Mutating a nanobody against General stress protein 18

The target was General stress protein 18: MTENANQNAPLTGKTVAFLATNGVEQVELTSPWEAVIAAGATPVLVSPESGTITAMQSDWDHGESFDVNTTVKDAKAEDFDGLVMPGGTLNADAMRVNKDAQAFVRAFFEQHKPVAAICHAPWTLIEAGVVEGRRLTSYPSLKTDLKNAGAQWVDEEVVVDNGLTTSRSPDDLDAFNAKVVEELSEGKHEDQTA

The starting nanobody, numbered sequentially along its chain, was: QVQLVESGGGSVQAGGSLRLSCAASGYTIGINVMGWFRQAPGKEREGVAALRTRSGSTYYADSVKGRFTVSLDNAKNTVYLQMNSLKPEDTALYYCAASVYLYVRGDDENYYNYWGQGTQVTVSA

Co-folded model of the target and the binder:
Amino acid sequence: MTENANQNAPLTGKTVAFLATNGVEQVELTSPWEAVIAAGATPVLVSPESGTITAMQSDWDHGESFDVNTTVKDAKAEDFDGLVMPGGTLNADAMRVNKDAQAFVRAFFEQHKPVAAICHAPWTLIEAGVVEGRRLTSYPSLKTDLKNAGAQWVDEEVVVDNGLTTSRSPDDLDAFNAKVVEELSEGKHEDQTA
Amino acid sequence: QVQLVESGGGSVQAGGSLRLSCAASGYTIGINVMGWFRQAPGKEREGVAALRTRSGSTYYADSVKGRFTVSLDNAKNTVYLQMNSLKPEDTALYYCAASVYLYVRGDDENYYNYWGQGTQVTVSA
Repeated sequence: MTENANQNAPLTGKTVAFLATNGVEQVELTSPWEAVIAAGATPVLVSPESGTITAMQSDWDHGESFDVNTTVKDAKAEDFDGLVMPGGTLNADAMRVNKDAQAFVRAFFEQHKPVAAICHAPWTLIEAGVVEGRRLTSYPSLKTDLKNAGAQWVDEEVVVDNGLTTSRSPDDLDAFNAKVVEELSEGKHEDQTA
Repeated sequence: QVQLVESGGGSVQAGGSLRLSCAASGYTIGINVMGWFRQAPGKEREGVAALRTRSGSTYYADSVKGRFTVSLDNAKNTVYLQMNSLKPEDTALYYCAASVYLYVRGDDENYYNYWGQGTQVTVSA
């Protein structure tokens, strides 16, 4: 018997922002992107760049290029039900210093919306000023940075703290994706704040 | 939420032309590919043509190459299928489809998330 797609589509009608730029770790973009589509959501690629971005694979090899749906300067958090931030060292390093990206990210916390970040993406959360007092994880090289920013860093494959979901690396993507879908289906968390 | 509405179907004699339109409305910013599929009576639905909305890259089924052209009017969020040199074998219900996937195989209906209701094209000998 064919499974009814509506019974397996808890994110129907939801729109999810994916914030990424050149150097994004390809699988950390494509895997959660496909997961939210499978759950019925519409993902949107938001970037400081217009046109296209080029992904990386394992920091050394260029991956595919992907069309940007809207720039971060033009995007408004109120148009999205949640935010996903893939990693990749070059992506996260460039993203963290972008003032429009910092403001865009902070707005999701102010609007009590789910935010997910994996690998090096939490560098941007530090710059946005949203990590103090939060329990979270990241790629291990960010541990000291996050602790110095006031976060409680833990070594777990997925951590959820009041609507903020974090994971460490591509090996964690199954757990990351499942929690991203779960948090988006739950919607706003009043305790998700800046 | 995206809605797709096809128009422009009809009857035409072999060798003739038709232009199908598909207007997309709702939250269209996440659409990466627009495509056309068709289903003849008793057959499986097959991909006909597709277009990446930002780059303009196109795909065509072998059976329609050189005869069909897909195009996009971004200002109207409307994709077109210009069908020339029509054959009786082109008779089918034509569907517009849209994809939000980053990577799309243009002929594979499993990569398309939104579908129109279809418009009938009938080509008589």

Every structure and binding effect described here was predicted by computation, and none was measured.

1. The first variant carried Gly30Pro in the nanobody's CDR1, and computed binding fell sharply. Gly30 had only grazed the target's Thr42, Pro43, Val44 and Asn69, and with proline no reliable pose emerged. Such light contacts hardly explained the loss, but proline may have distorted the loop's backbone. The starting design remained the baseline.

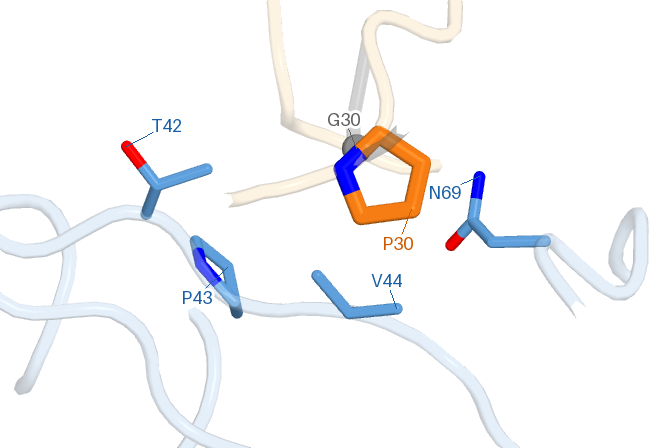
Gly30Pro laid onto the earlier pose, with the old residue gray, the new one orange, and target Thr42, Pro43, Val44 and Asn69 blue. Only one of the repeated predictions is pictured each time, with dashes for its possible hydrogen bonds; the text follows the consensus of the predictions, so the two can differ.

2. Tyr27His, also in CDR1, underperformed the baseline in silico. Tyrosine had rested against Thr15 and Val44 on the target's strands, whereas the histidine variant could not be placed with confidence. A smaller, more polar ring probably suited that patch less well.

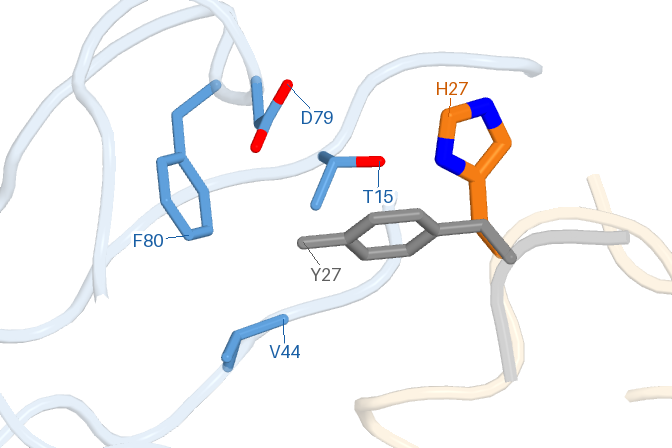
Tyr27His beside target Thr15, Val44, Asp79 and Phe80.

3. With Tyr103Arg in CDR3, computed binding rose sharply. Tyrosine had scarcely reached the target's Glu64. Arginine formed a salt bridge with it and packed against Thr30, Glu64 and Phe66. A long, positive side chain apparently suited this acidic spot, outweighing the loss of packing between nanobody Ile29 and target Asn69. This variant became the baseline.

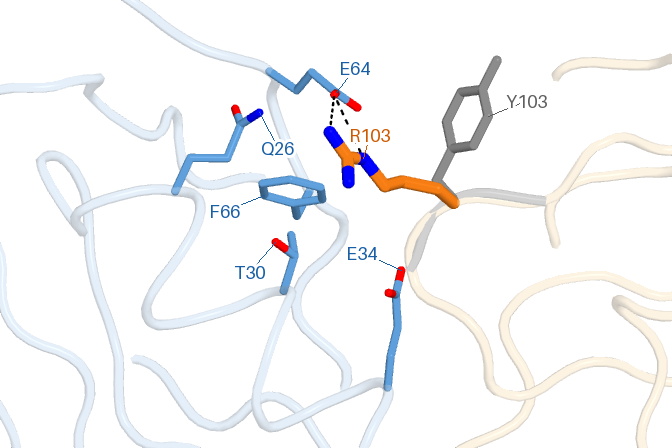
Tyr103Arg with target Thr30, Glu64 and Phe66.

4. Tyr101His + Leu102Tyr + Arg103Gly, all in CDR3, was expected to be a much weaker binder. In the baseline, Tyr101 lay against the target's Glu34 and Ile37, Leu102 nestled among Leu29, Thr30, Trp33 and Phe66, and Arg103 paired with Glu64. The variant gave no dependable pose, and the blame could not be assigned to any one mutation.

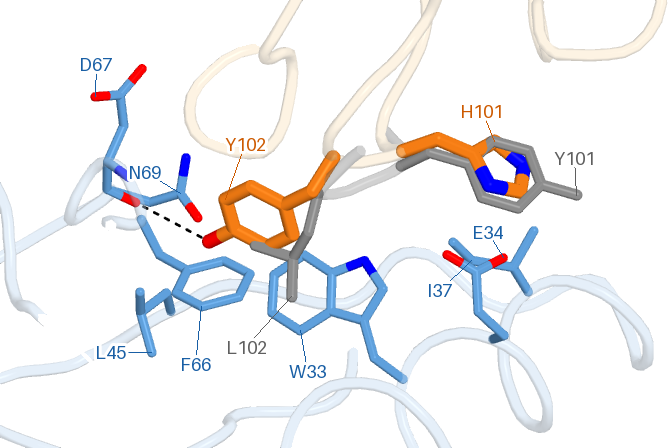
Leu102Tyr and Tyr101His near target Trp33, Glu34, Ile37 and Phe66.

5. Asn32Gln in CDR1 outperformed the baseline in silico. Asparagine had hydrogen-bonded to the target's Asn69. Glutamine kept that bond and added one to the backbone of Asp67, probably because it is one methylene longer. Elsewhere, nanobody Ile31 gained a backbone hydrogen bond to Asn69 and Ser55 bonded to Asp67, while Tyr114 lost its bond to target Thr42. Gln32 was carried forward.

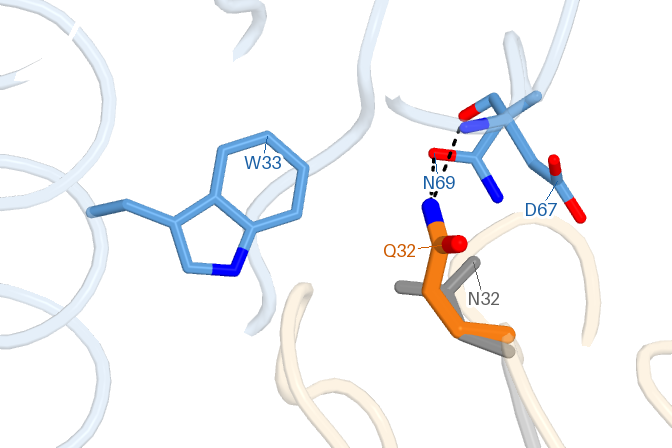
Asn32Gln alongside target Trp33, Asp67 and Asn69.

6. Next came Gln32Asn + Val100Ile + Arg103Leu, and computed binding went down. Asn32 gave up the bond to the target's Asp67 backbone. Ile100 kept its hold on Trp33 and Ile37 but touched Thr42 instead of Pro43. Leu103 packed against Thr30, Glu64 and Phe66 without a salt bridge. The lost polar contacts were plausible causes, though their effects were not separated.

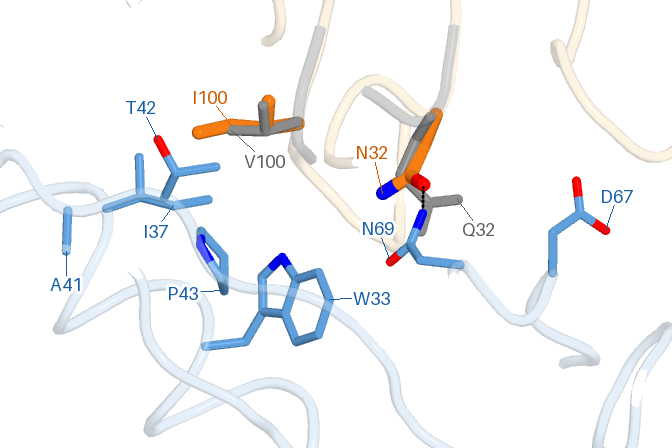
Val100Ile and Gln32Asn with target Trp33, Ile37, Thr42, Asp67 and Asn69.

7. Arg103Lys left computed binding about level. In the current baseline, arginine's contacts centered on the target's Glu64. Lysine preserved both that packing and the salt bridge, and also leaned on Phe66. Positive charge therefore seemed to matter more than which residue supplied it. The baseline kept arginine.

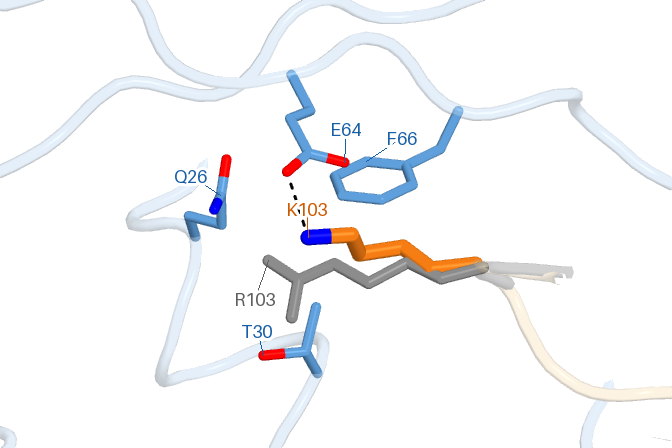
Arg103Lys near target Gln26, Thr30, Glu64 and Phe66.

8. Gly30Ala + Val100Ile + Tyr101Arg was expected to be a stronger binder. Ala30, like glycine, only brushed the target. Ile100 retained the backbone hydrogen bond to target Trp33 and the contact with Ile37, while trading Pro43 for Thr42. Arg101 lay against Ile37, as tyrosine had, and added a salt bridge to Glu34 on the target's helix. That charge pair was an attractive explanation, but no mutation was tested alone. All three entered the baseline.

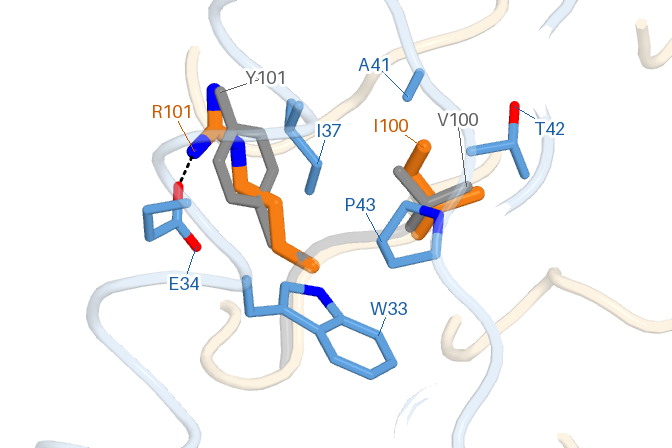
Val100Ile and Tyr101Arg beside target Trp33, Glu34, Ile37 and Thr42.

9. Arg52Leu + Arg54Lys + Arg103Leu, spanning CDR2 and CDR3, underperformed in silico. Leu52 lost the salt bridge to the target's Asp67 and hardly reached it, while Leu103 exchanged the Glu64 bridge for broader packing. Lys54 stayed against Asp67 and added hydrogen bonds to it and to the Val68 backbone. Those gains apparently could not replace the charge pairs.

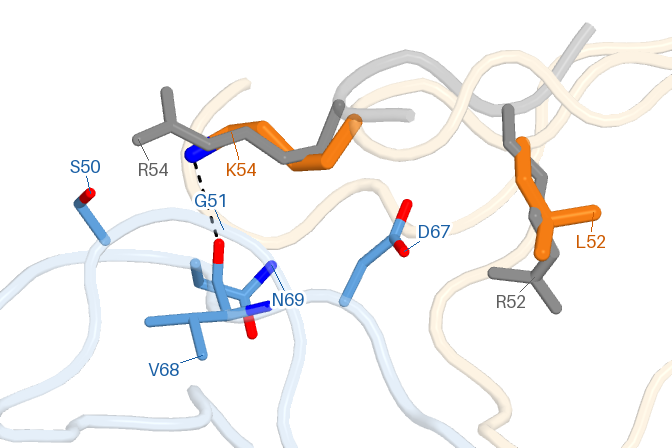
Arg54Lys and Arg52Leu with target Asp67, Val68 and Asn69.

10. With Tyr27Ala + Ala30Arg + Ser55Gly, computed binding dropped steeply. Tyr27 had covered the target's Thr15, Thr42 and Val44, and Ser55 had hydrogen-bonded to Asp67. No trustworthy pose was found for the variant. Stripping those side chains, or forcing arginine into the place of the small Ala30, could each have contributed.

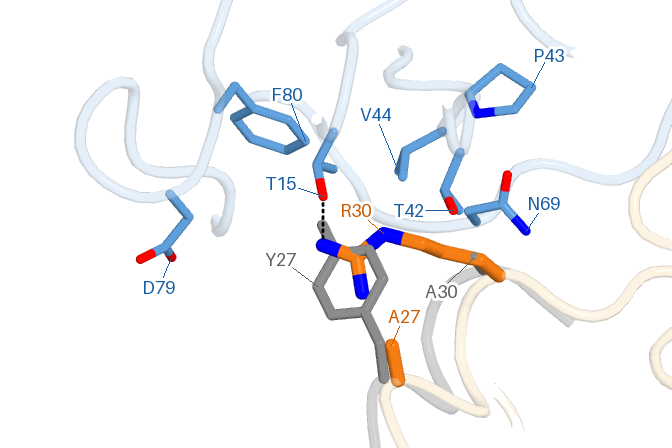
Ala30Arg and Tyr27Ala near target Thr15, Thr42, Val44 and Asn69.

11. Gln32Phe + Arg54Phe + Arg101Leu underperformed in silico by a wide margin. Both phenylalanines lay against the target's Asp67 and Asn69, and Phe32 also met Trp33, but glutamine's hydrogen bonds were gone, as was that of nanobody Ser55. Leu101 kept target Ile37 and lost the Glu34 bridge. Together, the mutations suggested that hydrophobic contact was a poor substitute for pairing with these polar groups.

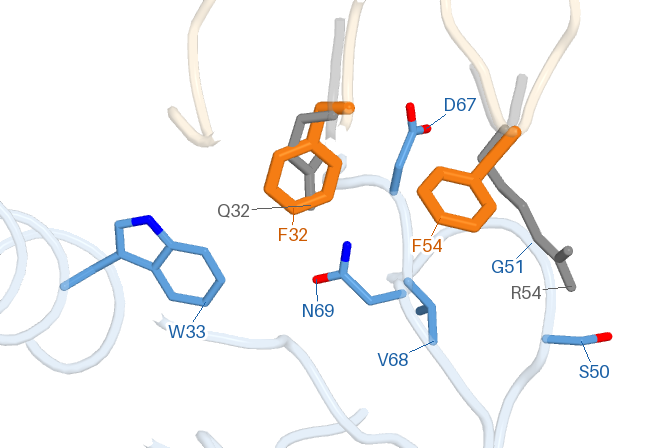
Arg54Phe and Gln32Phe alongside target Trp33, Asp67 and Asn69.

12. Leu102Pro was expected to be a weaker binder. Proline still touched the target's Thr30, Trp33 and Phe66 but no longer reached Leu29. Leucine probably filled this largely hydrophobic patch better, although proline's rigid backbone may also have mattered.

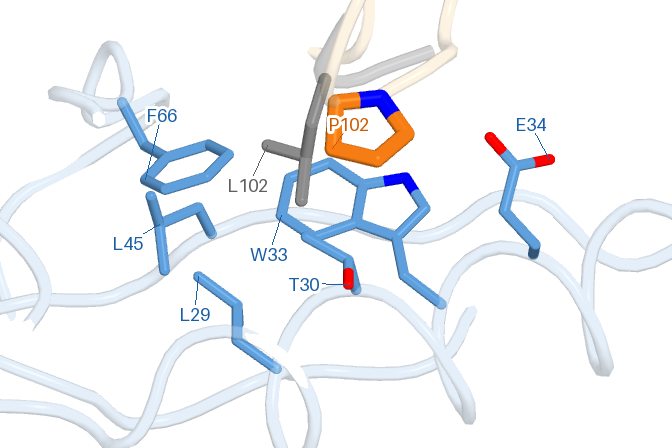
Leu102Pro among target Leu29, Thr30, Trp33 and Phe66.

13. Ala30Gly + Gln32Asn + Ile100Val restored three starting residues, and computed binding went far down. Position 30 remained in light contact, and Val100 shifted from the target's Thr42 back to Pro43. Target Asp67 lost its hydrogen bonds with nanobody positions 32 and 55. Keeping Arg101 was not enough, which suggested that the three replaced residues mattered as a group, in unknown shares.

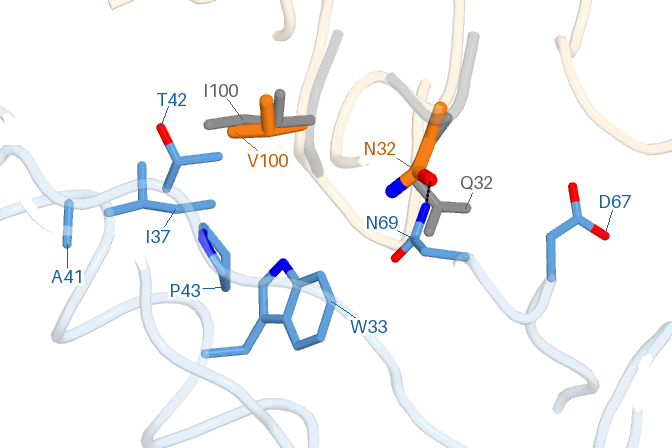
Ile100Val and Gln32Asn with target Ile37, Thr42, Pro43, Asp67 and Asn69.

14. Tyr27Phe performed about as well as the baseline in silico. Phenylalanine covered the same target residues, Thr15, Thr42 and Val44. Taken with the histidine result, this suggested that a large, nonpolar ring mattered and the hydroxyl was dispensable. Tyrosine stayed.

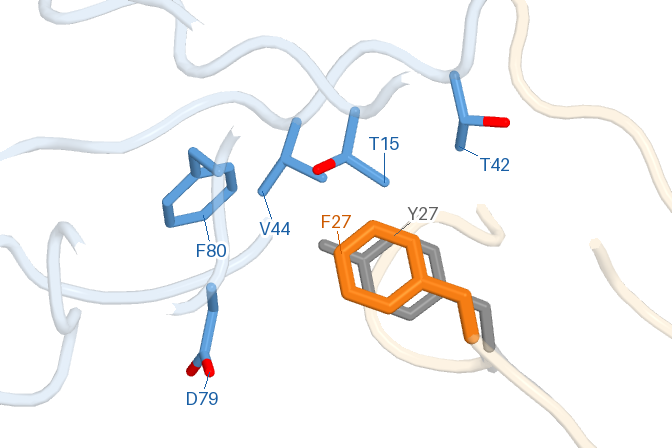
Tyr27Phe beside target Thr15, Thr42 and Val44.

15. Arg52Asn lowered computed binding. The short, neutral asparagine made only glancing contact with the target's Asp67, where arginine had formed a salt bridge. As a single mutation, it supported the value of that bridge more directly than variant 9 had.

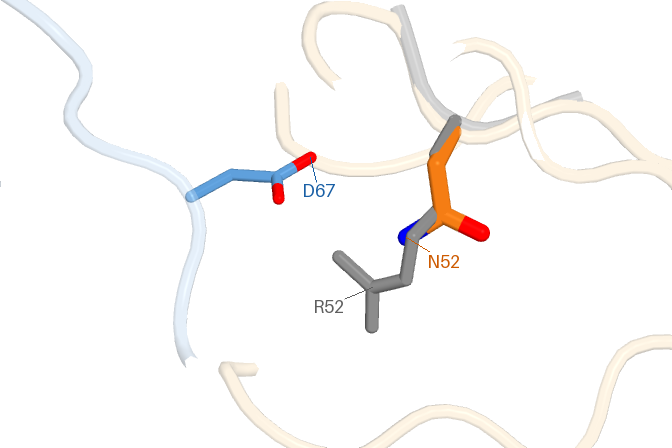
Arg52Asn near target Asp67.

16. Gln32Glu was expected to be a far weaker binder. Glutamate kept the hydrogen bond to the target's Asn69 but lost the one to the Asp67 backbone and brought a negative charge close to that aspartate. Nanobody Ser55 also lost its bond to Asp67, and Ile29 its contact with target Thr70. Since glutamate and glutamine are nearly the same shape, charge repulsion and the missing hydrogen-bond donor were the likely causes.

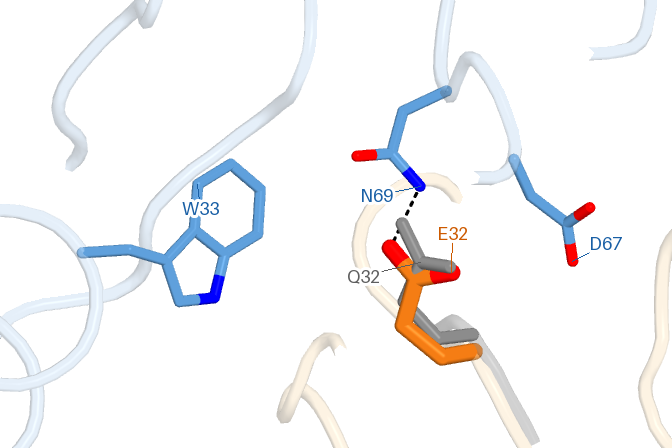
Gln32Glu with target Trp33, Asp67 and Asn69.

The best design was variant 8, which carried Gly30Ala + Asn32Gln + Val100Ile + Tyr101Arg + Tyr103Arg relative to the start. It far outperformed the starting nanobody in silico, and its interface was predicted with confidence.

Its sequence was: QVQLVESGGGSVQAGGSLRLSCAASGYTIAIQVMGWFRQAPGKEREGVAALRTRSGSTYYADSVKGRFTVSLDNAKNTVYLQMNSLKPEDTALYYCAASIRLRVRGDDENYYNYWGQGTQVTVSA

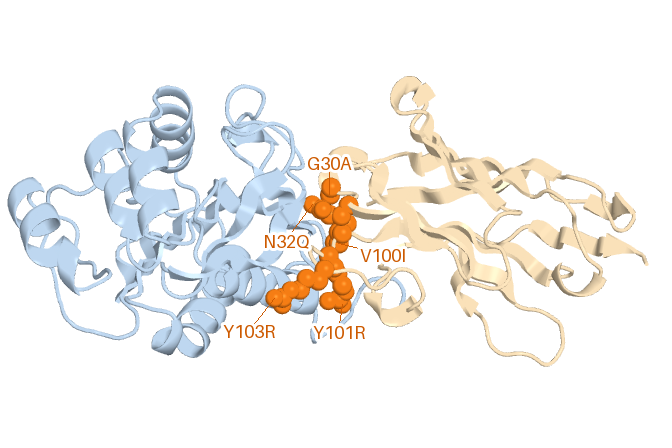
The final complex, with the target pale blue, the nanobody pale orange and the side chains that differ from the start as orange spheres.

Overall, the predictions favored a binder that met this target's acidic residues with positive charge: Arg52 at Asp67, arginine or lysine at position 103 for Glu64 and, less certainly, Arg101 at Glu34. Around the target's Asp67 and Asn69, they favored a neutral hydrogen-bonding side chain with glutamine's reach at position 32, accompanied by nanobody Ile29, Arg54 and Ser55.

For packing, they favored tyrosine or phenylalanine at position 27 against the target's strands, and leucine at 102 against Leu29, Thr30, Trp33 and Phe66. Isoleucine at 100, beside target Ile37, and a small alanine at 30 belonged to the best combination, though neither was tested alone. The changes to avoid, by these predictions, were proline at 30 or 102, histidine at 27, negative charge beside Asp67, and trading salt bridges or hydrogen bonds for hydrophobic contact.